# Side-chain changes in a minibinder against Immunity protein 50

Target, Immunity protein 50 from Bacteroidota (possibly a single domain): MQIIDNDGFLALVNSSKFNAFLTEDWEFDQLMNHFVEQMNQGHFLIWRTGYEGGTWNVDFVSERSNQESFRDFEATIEVTDCKLFLTEYSDLTMAASYPKQKIPSNHNSELYHELSNGIYSVTVRQLFNPELDDENLESKTNFEIVLKPLDAELTNQFKKVQWFE

Starting binder, 74 residues: MDEEDLTPEEREFARFARQHPDLFDRLLRRVRSRRGGRELRRVIRAIFAIFYRFYGLSVDVFERLLRAYLRRNR

This is the structural model for those sequences.
């Protein structure tokens, strides 16, 4: 699936469990701390792309492809409405500011992966080096999301938004 | 800058800019560095697309708010 991101963040969301609203007039560090708290509840995963913004091709798979990754991280996530949503910073900031704004926004409402309810092991694989020029990024898979059912508890212990810094 | 002298729309624009620091840092760098160009137009279009999507602002209202913002932040 393809998503437009203007701020260099992508996220996976359990839309029914994620607490999107923070306050009307939050500061940036306040939002980043809120995101970390939500990640550790197992209903939200957010990462920096390392790029200022882009149109990203994101692929959801049950088994890792043979493509090498530049970097990856592992986490857990819970699915409760048979959908795992892909979103970006502008959806998140608007929902953080306005209690009536939902994730997904109407604009990104079709950006979801359908799967059975339960707990999943998640591997987020970035397939490109953001510090290198690549003229063909729009024609390639940029992120691969590997989802495997997990018969265990949620285990996330993030200290910050992934790959931030 | 004294936000009490701003219209409600200008206040909302300024708040949005504070909450999207990477995007508006790109805007200001492009405005300050040299002249407008393809990259400046892309950033402006991205900001307009967000404002249209979430606030329903017309191009004319957006351009007025953007010009007022740039005057205050040059």
């Amino acid at each position: 699936m393809q998503i437009i991101d203007n701020d260099g963040f992508l996220a996976l969301v359990n839309s029914s469990k994620f607490n999107a609203f923070l306050t009307e007039d939050w500061e940036f560090d306040q939002l980043m701390n809120h995101f970390v708290e939500q990640m550790n509840q197992g209903h939200f995963l957010i990462w920096r792309t390392g790029y200022e913004g882009g149109t990203w091709n994101v692929d959801f798979v049950s088994e890792r492809s043979n493509q090498e990754s530049f970097r990856d991280f592992e986490a857990t996530i819970e699915v409760t409405d048979c959908k795992l949503f892909l979103t970006e910073y502008s959806d998140l900031t608007m929902a953080a500011s306005y209690p009536k704004q939902k994730i997904p926004s109407n604009h990104n409402s079709e950006l979801y992966h359908e799967l059975s309810n339960g707990i999943y092991s998640v591997t987020v694989r970035q397939l490109f080096n953001p510090e290198l020029d690549d003229e063909n990024l729009e024609s390639k898979t940029n992120f691969e999301i590997v989802l495997k059912p997990l018969d265990a508890e949620l285990t996330n212990q993030f200290k910050k938004v992934q790959w931030f810094e | 800058m004294d936000e009490e002298d701003l219209t409600p729309e200008e206040r909302e624009f300024a708040r949005f800019a504070r909450q999207h620091p990477d995007l508006f840092d790109r805007l200001l760098r492009r405005v300050r560095s040299r002249r407008g160009g393809r990259e400046l137009r892309r950033v402006i279009r991205a900001i307009f697309a967000i404002f249209y999507r979430f606030y329903g602002l017309s191009v004319d209202v957006f351009e007025r708010l953007l010009r007022a913002y740039l005057r205050r932040n040059r």

The site combined a helical stretch of the target, running from Tyr89 through Met94 toward Tyr98, with loops bearing Asn6, Asp25 and Glu52. The binder's first helix and the following loop lay against Trp26, Tyr89 and Tyr98 of the target. Its second helix met Phe28, Arg48 and Glu52, and its third met Ser90, Met94 and His107. All structures and binding outcomes here were computed, and none was measured in a laboratory.

## Trial 1: Ala46 to Tyr

Ala46 to Tyr was flagged as probably looser than the starting design in the prediction. The binder's Ala46, in helix 3, had only grazed the target's Asn6. The variant could not be placed reliably on the target, so its contacts were unknown. A tyrosine ring may have been too large for the space. The starting design remained the running best.

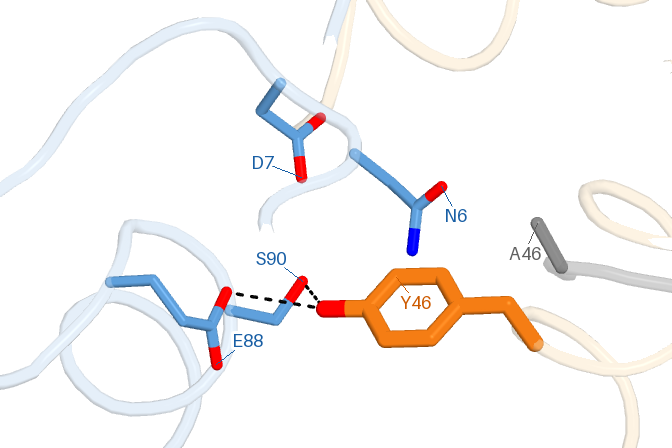
Ala46 to Tyr near the target's Asn6, Asp7, Glu88 and Ser90, with the old side chain gray, the new one orange and target residues blue. Only one of the repeated predictions is pictured each time, with dashes for its possible hydrogen bonds; the text counts only contacts that most of the models share.

## Trial 2: Phe54 to Arg

The computed verdict on Phe54 to Arg was strongly stabilizing for binding. In helix 3, the phenylalanine had rested against the target's Ser90 and Met94. Arginine kept the Met94 contact, lay against Tyr98, and hydrogen-bonded to Ser97 and, through its own backbone, to Tyr98. Its long aliphatic stem and polar tip probably suited a surface that mixes greasy side chains with hydroxyl groups.

Elsewhere, the binder's Arg53 gained a salt bridge to the target's Asp91, and the binder's His20 switched its hydrogen bond from Thr93 to Asp7. The binder's Glu12 and Arg15 lost their hydrogen bonds to the target's Tyr98. This variant became the running best.

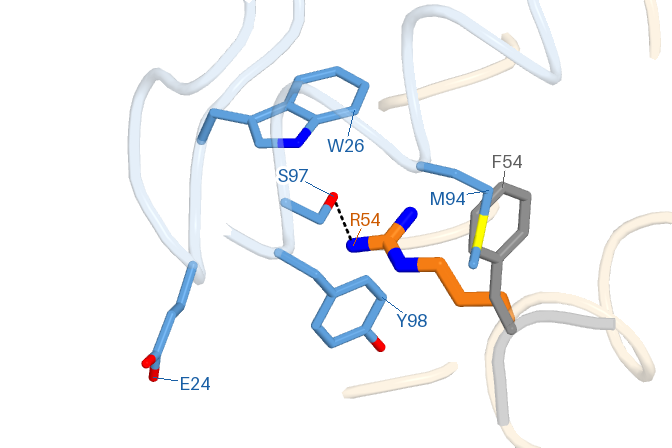
Phe54 to Arg, with the old binder laid onto the new pose, beside the target's Glu24, Trp26, Met94, Ser97 and Tyr98.

## Trial 3: Asp22 to Phe, Arg38 to Ala and Ile50 to Ser

The variant carrying Asp22 to Phe, Arg38 to Ala and Ile50 to Ser was predicted to lose affinity. In helix 2, binder position 22 traded a salt bridge with the target's Arg48 for packing against Phe9, Phe28, Arg48 and Phe164. In helix 3, position 38 made no lasting contact in either form, while Ser50 lost isoleucine's light touch on the target's Asn6, Asp7 and Ser90. The binder's Arg53 also let go of Ser90 and Asp91. The loss could not be assigned to any one change, and none was kept.

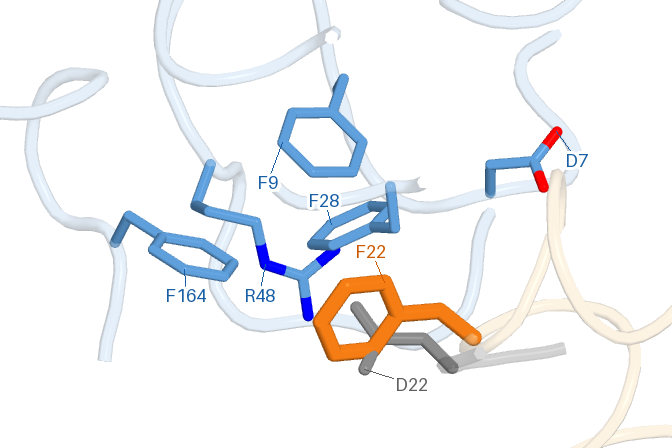
Asp22 to Phe among the target's Asp7, Phe9, Phe28, Arg48 and Phe164.

## Trial 4: Pro21 to Ile

Grafting Pro21 to Ile onto the running best greatly loosened its modelled grip. The binder's Pro21 had sat against the target's Phe28, and the variant had no dependable bound position. Proline fits well at the start of a helix, as here in helix 2, and its ring stacks well on aromatics. Isoleucine probably served neither role as well, and it was dropped.

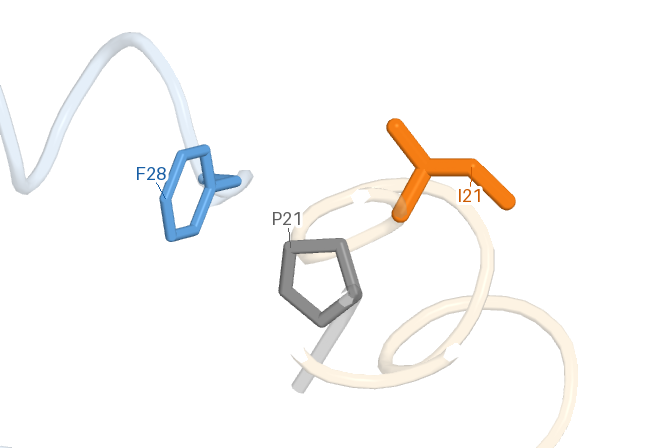
Pro21 to Ile beside the target's Phe28, with the variant laid onto the earlier design's pose.

## Trial 5: Arg53 to Pro

Arg53 to Pro was flagged as likely, by computation, to bind far more loosely than the running best. The binder's arginine had hydrogen-bonded to the target's Ser90, formed a salt bridge with Asp91 and lain against Met94. No trustworthy complex emerged with proline, which lacks both the charge and the reach and may also have distorted helix 3. Arg53 stayed.

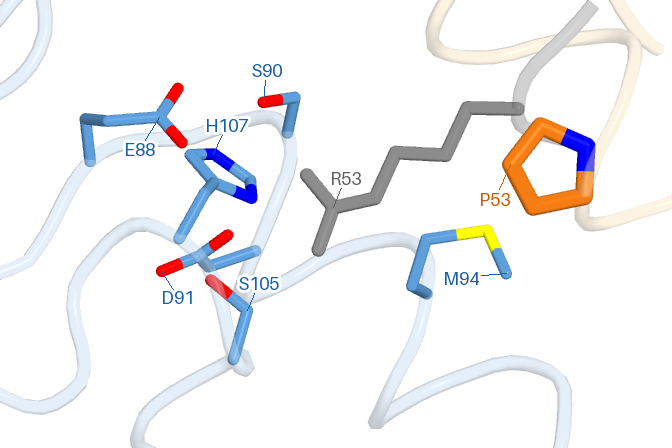
Arg53 to Pro near the target's Glu88, Ser90, Asp91, Met94, Ser105 and His107.

## Trial 6: Phe51 to Leu

For Phe51 to Leu, the predicted verdict was strongly destabilizing for binding. Neither side chain at this helix 3 position held a contact with the target, so the interface did not explain the result. The larger ring may have supported the binder's own fold. Phe51 was retained.

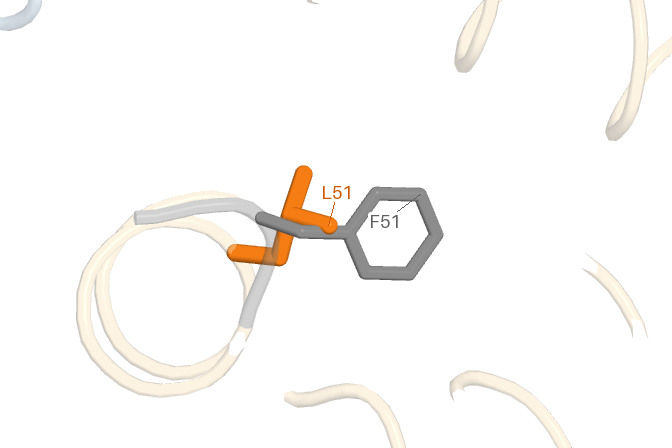
Phe51 to Leu, with no target residue close enough to draw.

## Trial 7: Glu12 to Ala

The Glu12 to Ala variant was expected to lose affinity. This helix 1 residue had already parted from the target's Tyr98 in trial 2, and alanine made no contact either. The contacts offered no reason for the loss, and the change was set aside.

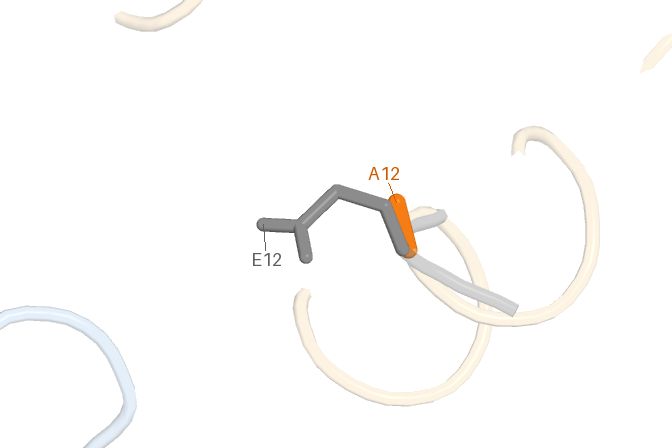
Glu12 to Ala, with no target residue near enough to show.

## Trial 8: Leu23 to Ala

Putting Leu23 to Ala into the running best weakened its predicted hold. Both residues at this helix 2 position just brushed the target's Asn6 and Asp7, and the binder's Ile50 gained packing against Asn6. These contacts did not account for the decline, though the smaller side chain may have left a gap within the binder. Leu23 stayed.

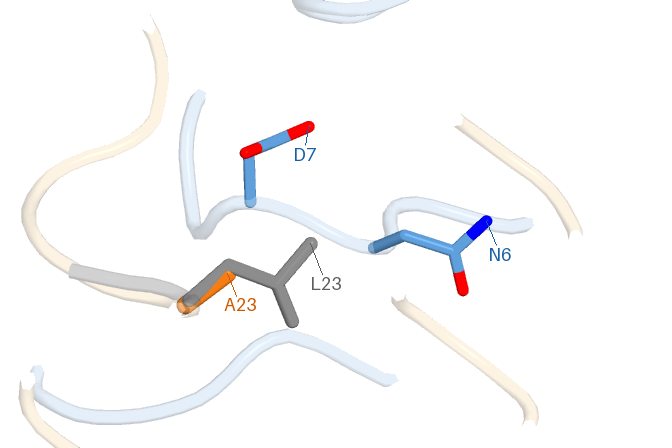
Leu23 to Ala next to the target's Asn6 and Asp7.

## Trial 9: Arg30 to Val

Arg30 to Val was flagged as probably looser in the model. From helix 2, the binder's arginine had formed a salt bridge with the target's Glu52, whereas valine made no lasting contact. Losing the charge pair was the likely cost, perhaps along with valine's poorer fit in a helix. The change was not kept.

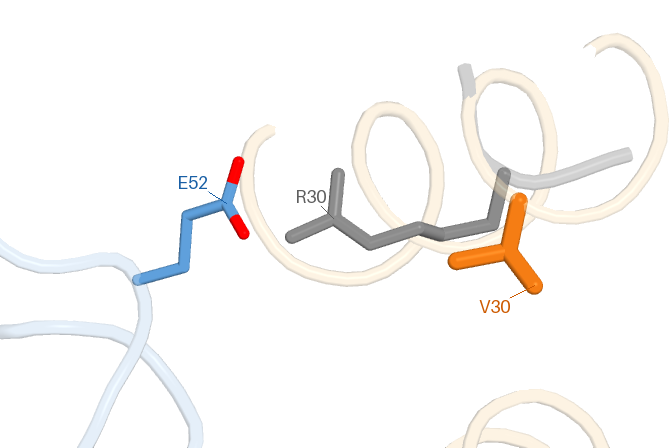
Arg30 to Val opposite the target's Glu52.

## Trial 10: Ile50 to Ser, Phe51 to Leu and Asn73 to Leu

Together, Ile50 to Ser, Phe51 to Leu and Asn73 to Leu were computed to be strongly destabilizing for binding. Of these binder residues, only Ile50 had reached the target, lightly, at Asn6, Asp7 and Ser90; Asn73 lay in helix 4. The variant's placement was too uncertain to read contacts from. Phe51 to Leu had been costly alone, but the share of the other changes was unknown. All were discarded.

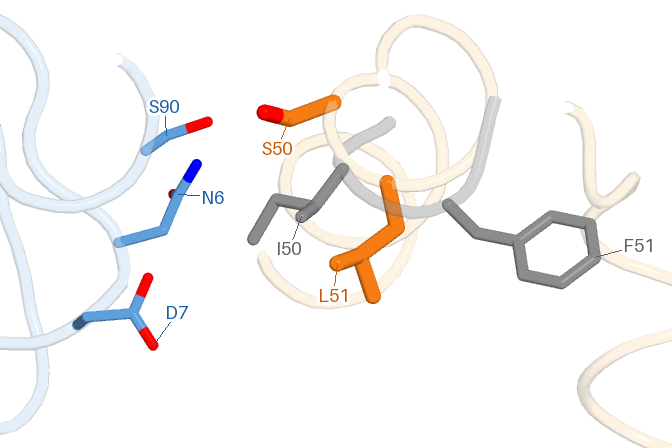
Ile50 to Ser and Phe51 to Leu near the target's Asn6, Asp7 and Ser90, with the variant laid onto the earlier design's pose.

## Trial 11: Arg26 to Val

The Arg26 to Val variant was predicted to give up affinity. The binder's Arg26, in helix 2, had lain along the target's Glu52, pairing with its charge and hydrogen-bonding to its backbone. Valine kept only the packing, which suggested that this acidic loop called for a long, positive hydrogen-bond donor. Arg26 was retained.

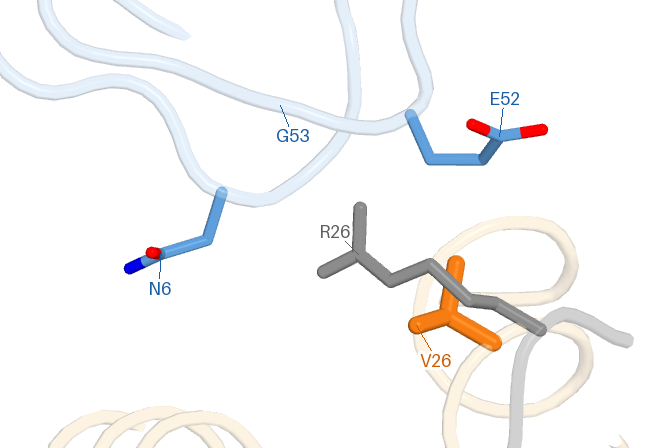
Arg26 to Val beside the target's Asn6, Glu52 and Gly53.

## Trial 12: Phe13 to Met, Asp22 to Phe and Ile47 to Val

Grafting Phe13 to Met, Asp22 to Phe and Ile47 to Val onto the running best improved its predicted grip. Binder positions 13 (helix 1) and 47 (helix 3) had no lasting target contact before or after. Phe22 gave up the salt bridge to the target's Arg48 and nestled among Asp7, Phe9, Phe28, Arg48 and Phe164. The binder's His20 returned from Asp7 to Thr93, and Ile50 settled against Ser90, while Arg53 lost some packing on the target's Asp91 and Met94.

Burying a ring among the target's aromatics was a plausible source of the gain. However, Phe22 was never tested alone, and it had made similar contacts in trial 3, where predicted binding fell. All three changes were carried forward as the new running best.

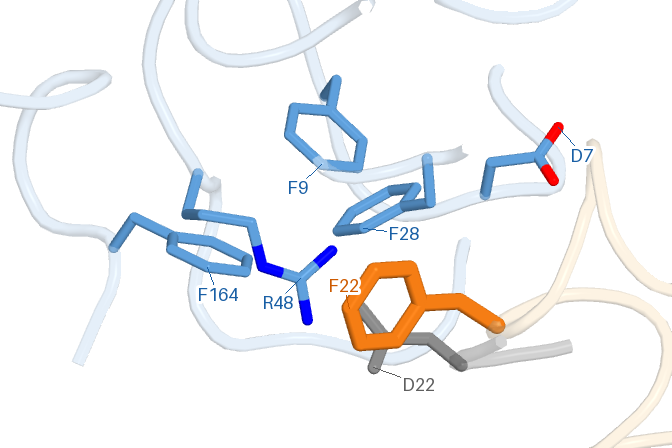
Asp22 to Phe with the target's Asp7, Phe9, Phe28, Arg48 and Phe164.

## Trial 13: Phe51 to Leu

On this background, Phe51 to Leu was flagged as probably looser by the prediction. Again, neither side chain held the target. The binder's Arg26 and Arg54 lost hydrogen bonds to the backbones of the target's Glu52 and Thr93, respectively, while His20 gained one to Asp7. An indirect effect through the binder's fold seemed plausible, and Phe51 stayed.

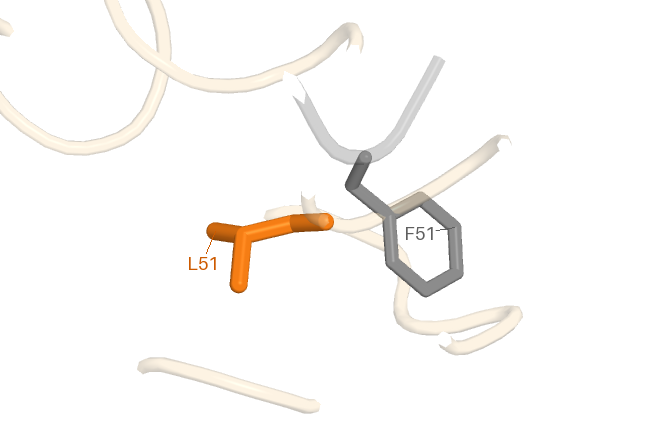
Phe51 to Leu, with no target residue within drawing range.

## Trial 14: Tyr52 to His

The computed verdict on Tyr52 to His was roughly neutral for binding. Neither ring at this helix 3 position engaged the target. The binder's Arg54 lost its hydrogen bond to the backbone of the target's Thr93, suggesting that this bond alone mattered little. The running best was unchanged.

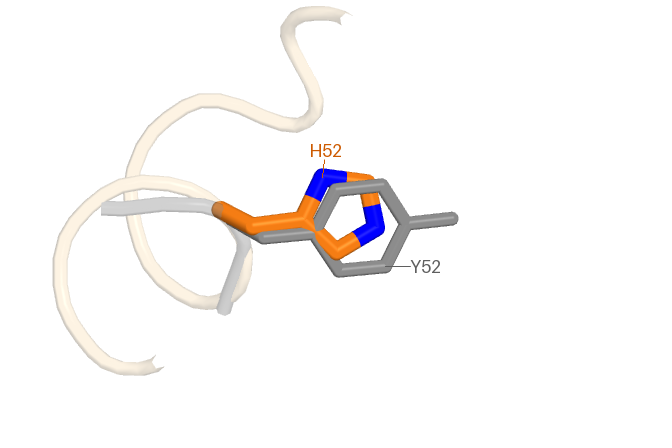
Tyr52 to His, with no target residue close enough to appear.

## Trial 15: Leu28 to Arg, Ile50 to Ser and Val61 to Thr

The variant with Leu28 to Arg, Ile50 to Ser and Val61 to Thr was expected to lose much of its affinity. Binder positions 28 (helix 2) and 61 (helix 4) stayed clear of the target. Ser50 lost isoleucine's packing against the target's Ser90 and only skimmed His107. The binder's Arg53 lost its bonds to Ser90 and Asp91, and Arg26 lost its bond to the Glu52 backbone. Each change made a hydrophobic residue more polar, so the fold as well as the interface may have suffered. None was kept.

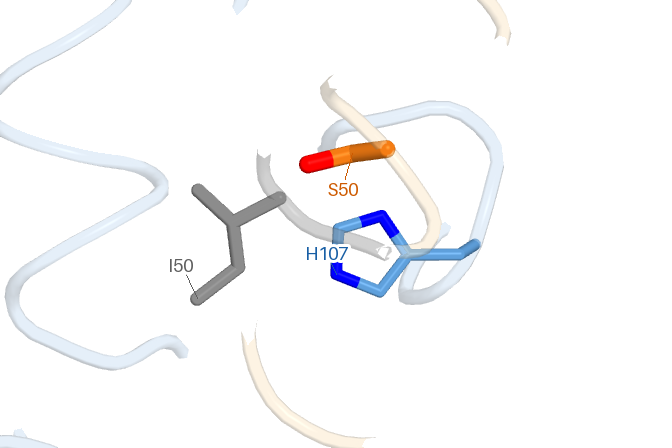
Ile50 to Ser near the target's His107, with the old binder laid onto the new pose.

## Trial 16: Ile50 to Ser, Arg53 to Pro and Asn73 to Leu

Adding Ile50 to Ser, Arg53 to Pro and Asn73 to Leu sharply loosened the modelled grip. The binder's Pro53 made none of arginine's contacts with the target's Ser90, Asp91 and His107. Ser50 merely brushed His107, and position 73 remained out of contact. New interactions, including a salt bridge from the binder's Arg18 to the target's Asp25, evidently did not compensate. The result agreed with trial 5, although the changes could not be separated here, and the set was dropped.

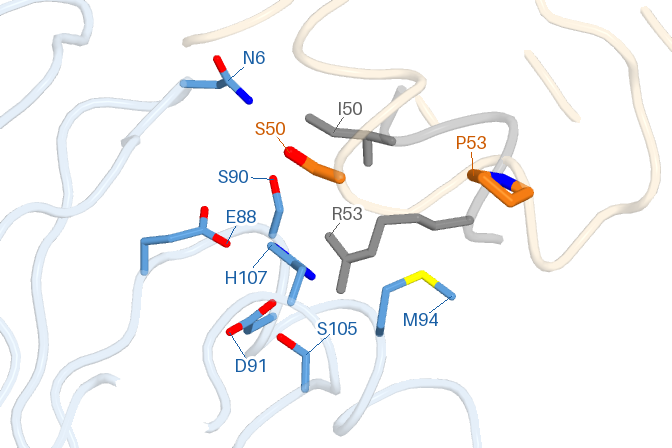
Arg53 to Pro and Ile50 to Ser near the target's Asn6, Glu88, Ser90, Asp91, Met94, Ser105 and His107.

## Trial 17: Ala49 to Val, Ile50 to Ser and Phe51 to Leu

Ala49 to Val, Ile50 to Ser and Phe51 to Leu were jointly flagged as far looser in the prediction. None of these adjacent helix 3 residues held the target afterward, whereas Ile50 had rested on the target's Ser90. The binder's Arg53 again lost its bonds to Ser90 and Asp91, hinting that its neighbors helped to position it. The running best stood.

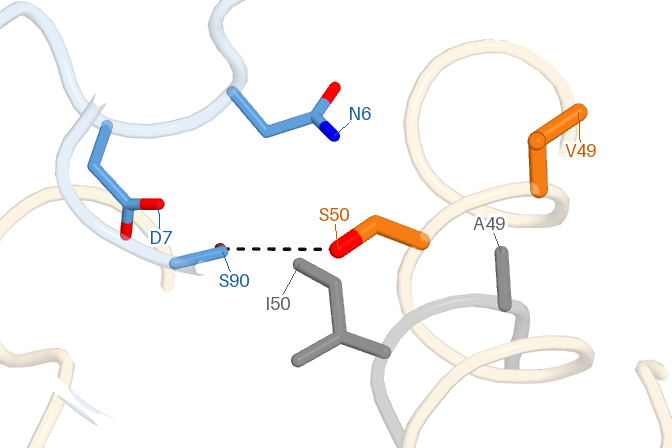
Ile50 to Ser and Ala49 to Val near the target's Asn6, Asp7 and Ser90.

## Trial 18: Arg53 to Phe

The predicted verdict on Arg53 to Phe was strongly destabilizing for binding. The binder's new ring lay against the target's Met94, but the hydrogen bond to Ser90, the salt bridge to Asp91 and the His107 contact were gone. Because phenylalanine is bulky and fits a helix far better than proline, the result pointed to arginine's charge and hydrogen bonding as what the position needed. Arg53 was retained.

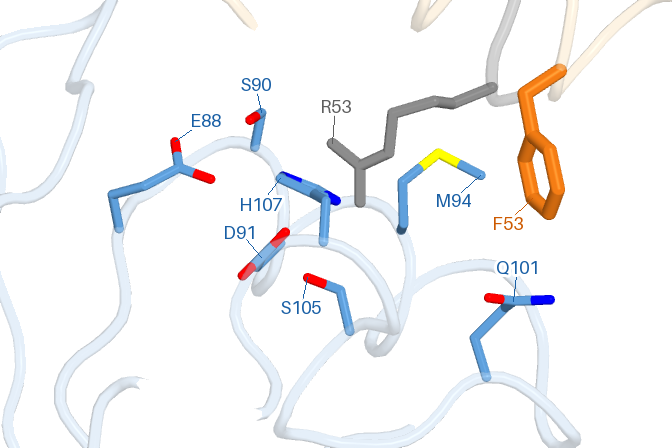
Arg53 to Phe among the target's Glu88, Ser90, Asp91, Met94, Gln101, Ser105 and His107.

## Trial 19: Ile50 to Ser, Phe51 to Leu and Val61 to Thr

The variant combining Ile50 to Ser, Phe51 to Leu and Val61 to Thr was predicted to lose a great deal of affinity. The binder's Ser50 made only glancing contact with the target's Asn6, Ser90 and His107, as did Leu51 with Ser90 and Met94. Position 61 stayed out of contact. The binder's Arg53 lost its bonds to Ser90 and Asp91, and Arg26 its bond to the Glu52 backbone. New contacts from His20 and Leu23 to the target's Asp7 apparently did not offset these losses. The changes were not kept, and their separate effects remained unresolved.

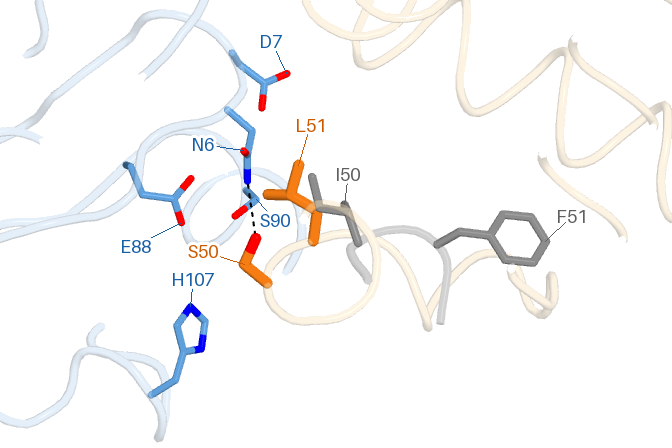
Ile50 to Ser and Phe51 to Leu near the target's Asn6, Asp7, Glu88, Ser90 and His107, with the old binder laid onto the new pose.

## The resulting design

The best design overall came from trial 12: MDEEDLTPEEREMARFARQHPFLFDRLLRRVRSRRGGRELRRVIRAVFAIFYRRYGLSVDVFERLLRAYLRRNR

It carried Phe13 to Met, Asp22 to Phe, Ile47 to Val and Phe54 to Arg. It was predicted to bind far better than the starting design, and its interface was modelled with confidence.

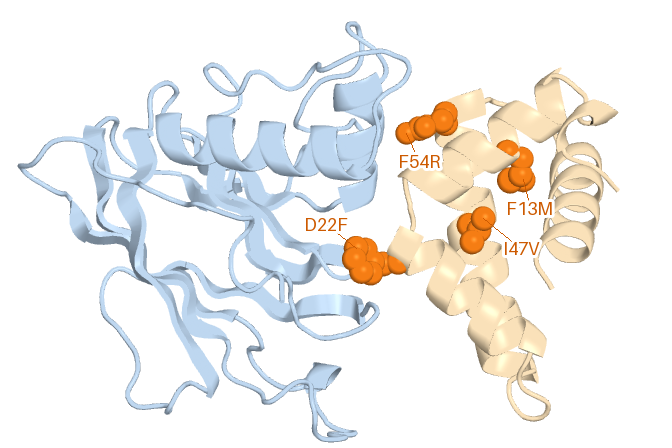
The whole final complex, with the target pale blue, the binder pale orange and the side chains that differ from the start as orange spheres.

## What this target wants from a binder

The predictions favored arginine at binder positions 53 and 54, facing the target's helical stretch. Arg53 paired with the target's Asp91 and hydrogen-bonded to Ser90. Arg54 lay against Met94 and Tyr98 and, in the final model, hydrogen-bonded to Thr93. Long, positive side chains were also favored at binder positions 26 and 30, facing the target's Glu52, which the binder's Arg29 reached as well.

The target's aromatic patch appeared to suit rings: the binder's Pro21 against Phe28 and, on less direct evidence, Phe22 among Phe9, Phe28 and Phe164. The binder's Gln19 and His20 added hydrogen bonds and packing around the target's Trp26, Tyr89 and Thr93, but were never varied.

The predictions argued against a bulky ring at binder position 46, nonpolar replacements for Arg26, Arg30 or Arg53, and trimming Glu12, Leu23 or Phe51, even though those last residues made little or no target contact. They also leaned toward keeping the binder's hydrophobic Ile50 against the target's Ser90: every variant with serine there fared worse, although that change was never tested alone.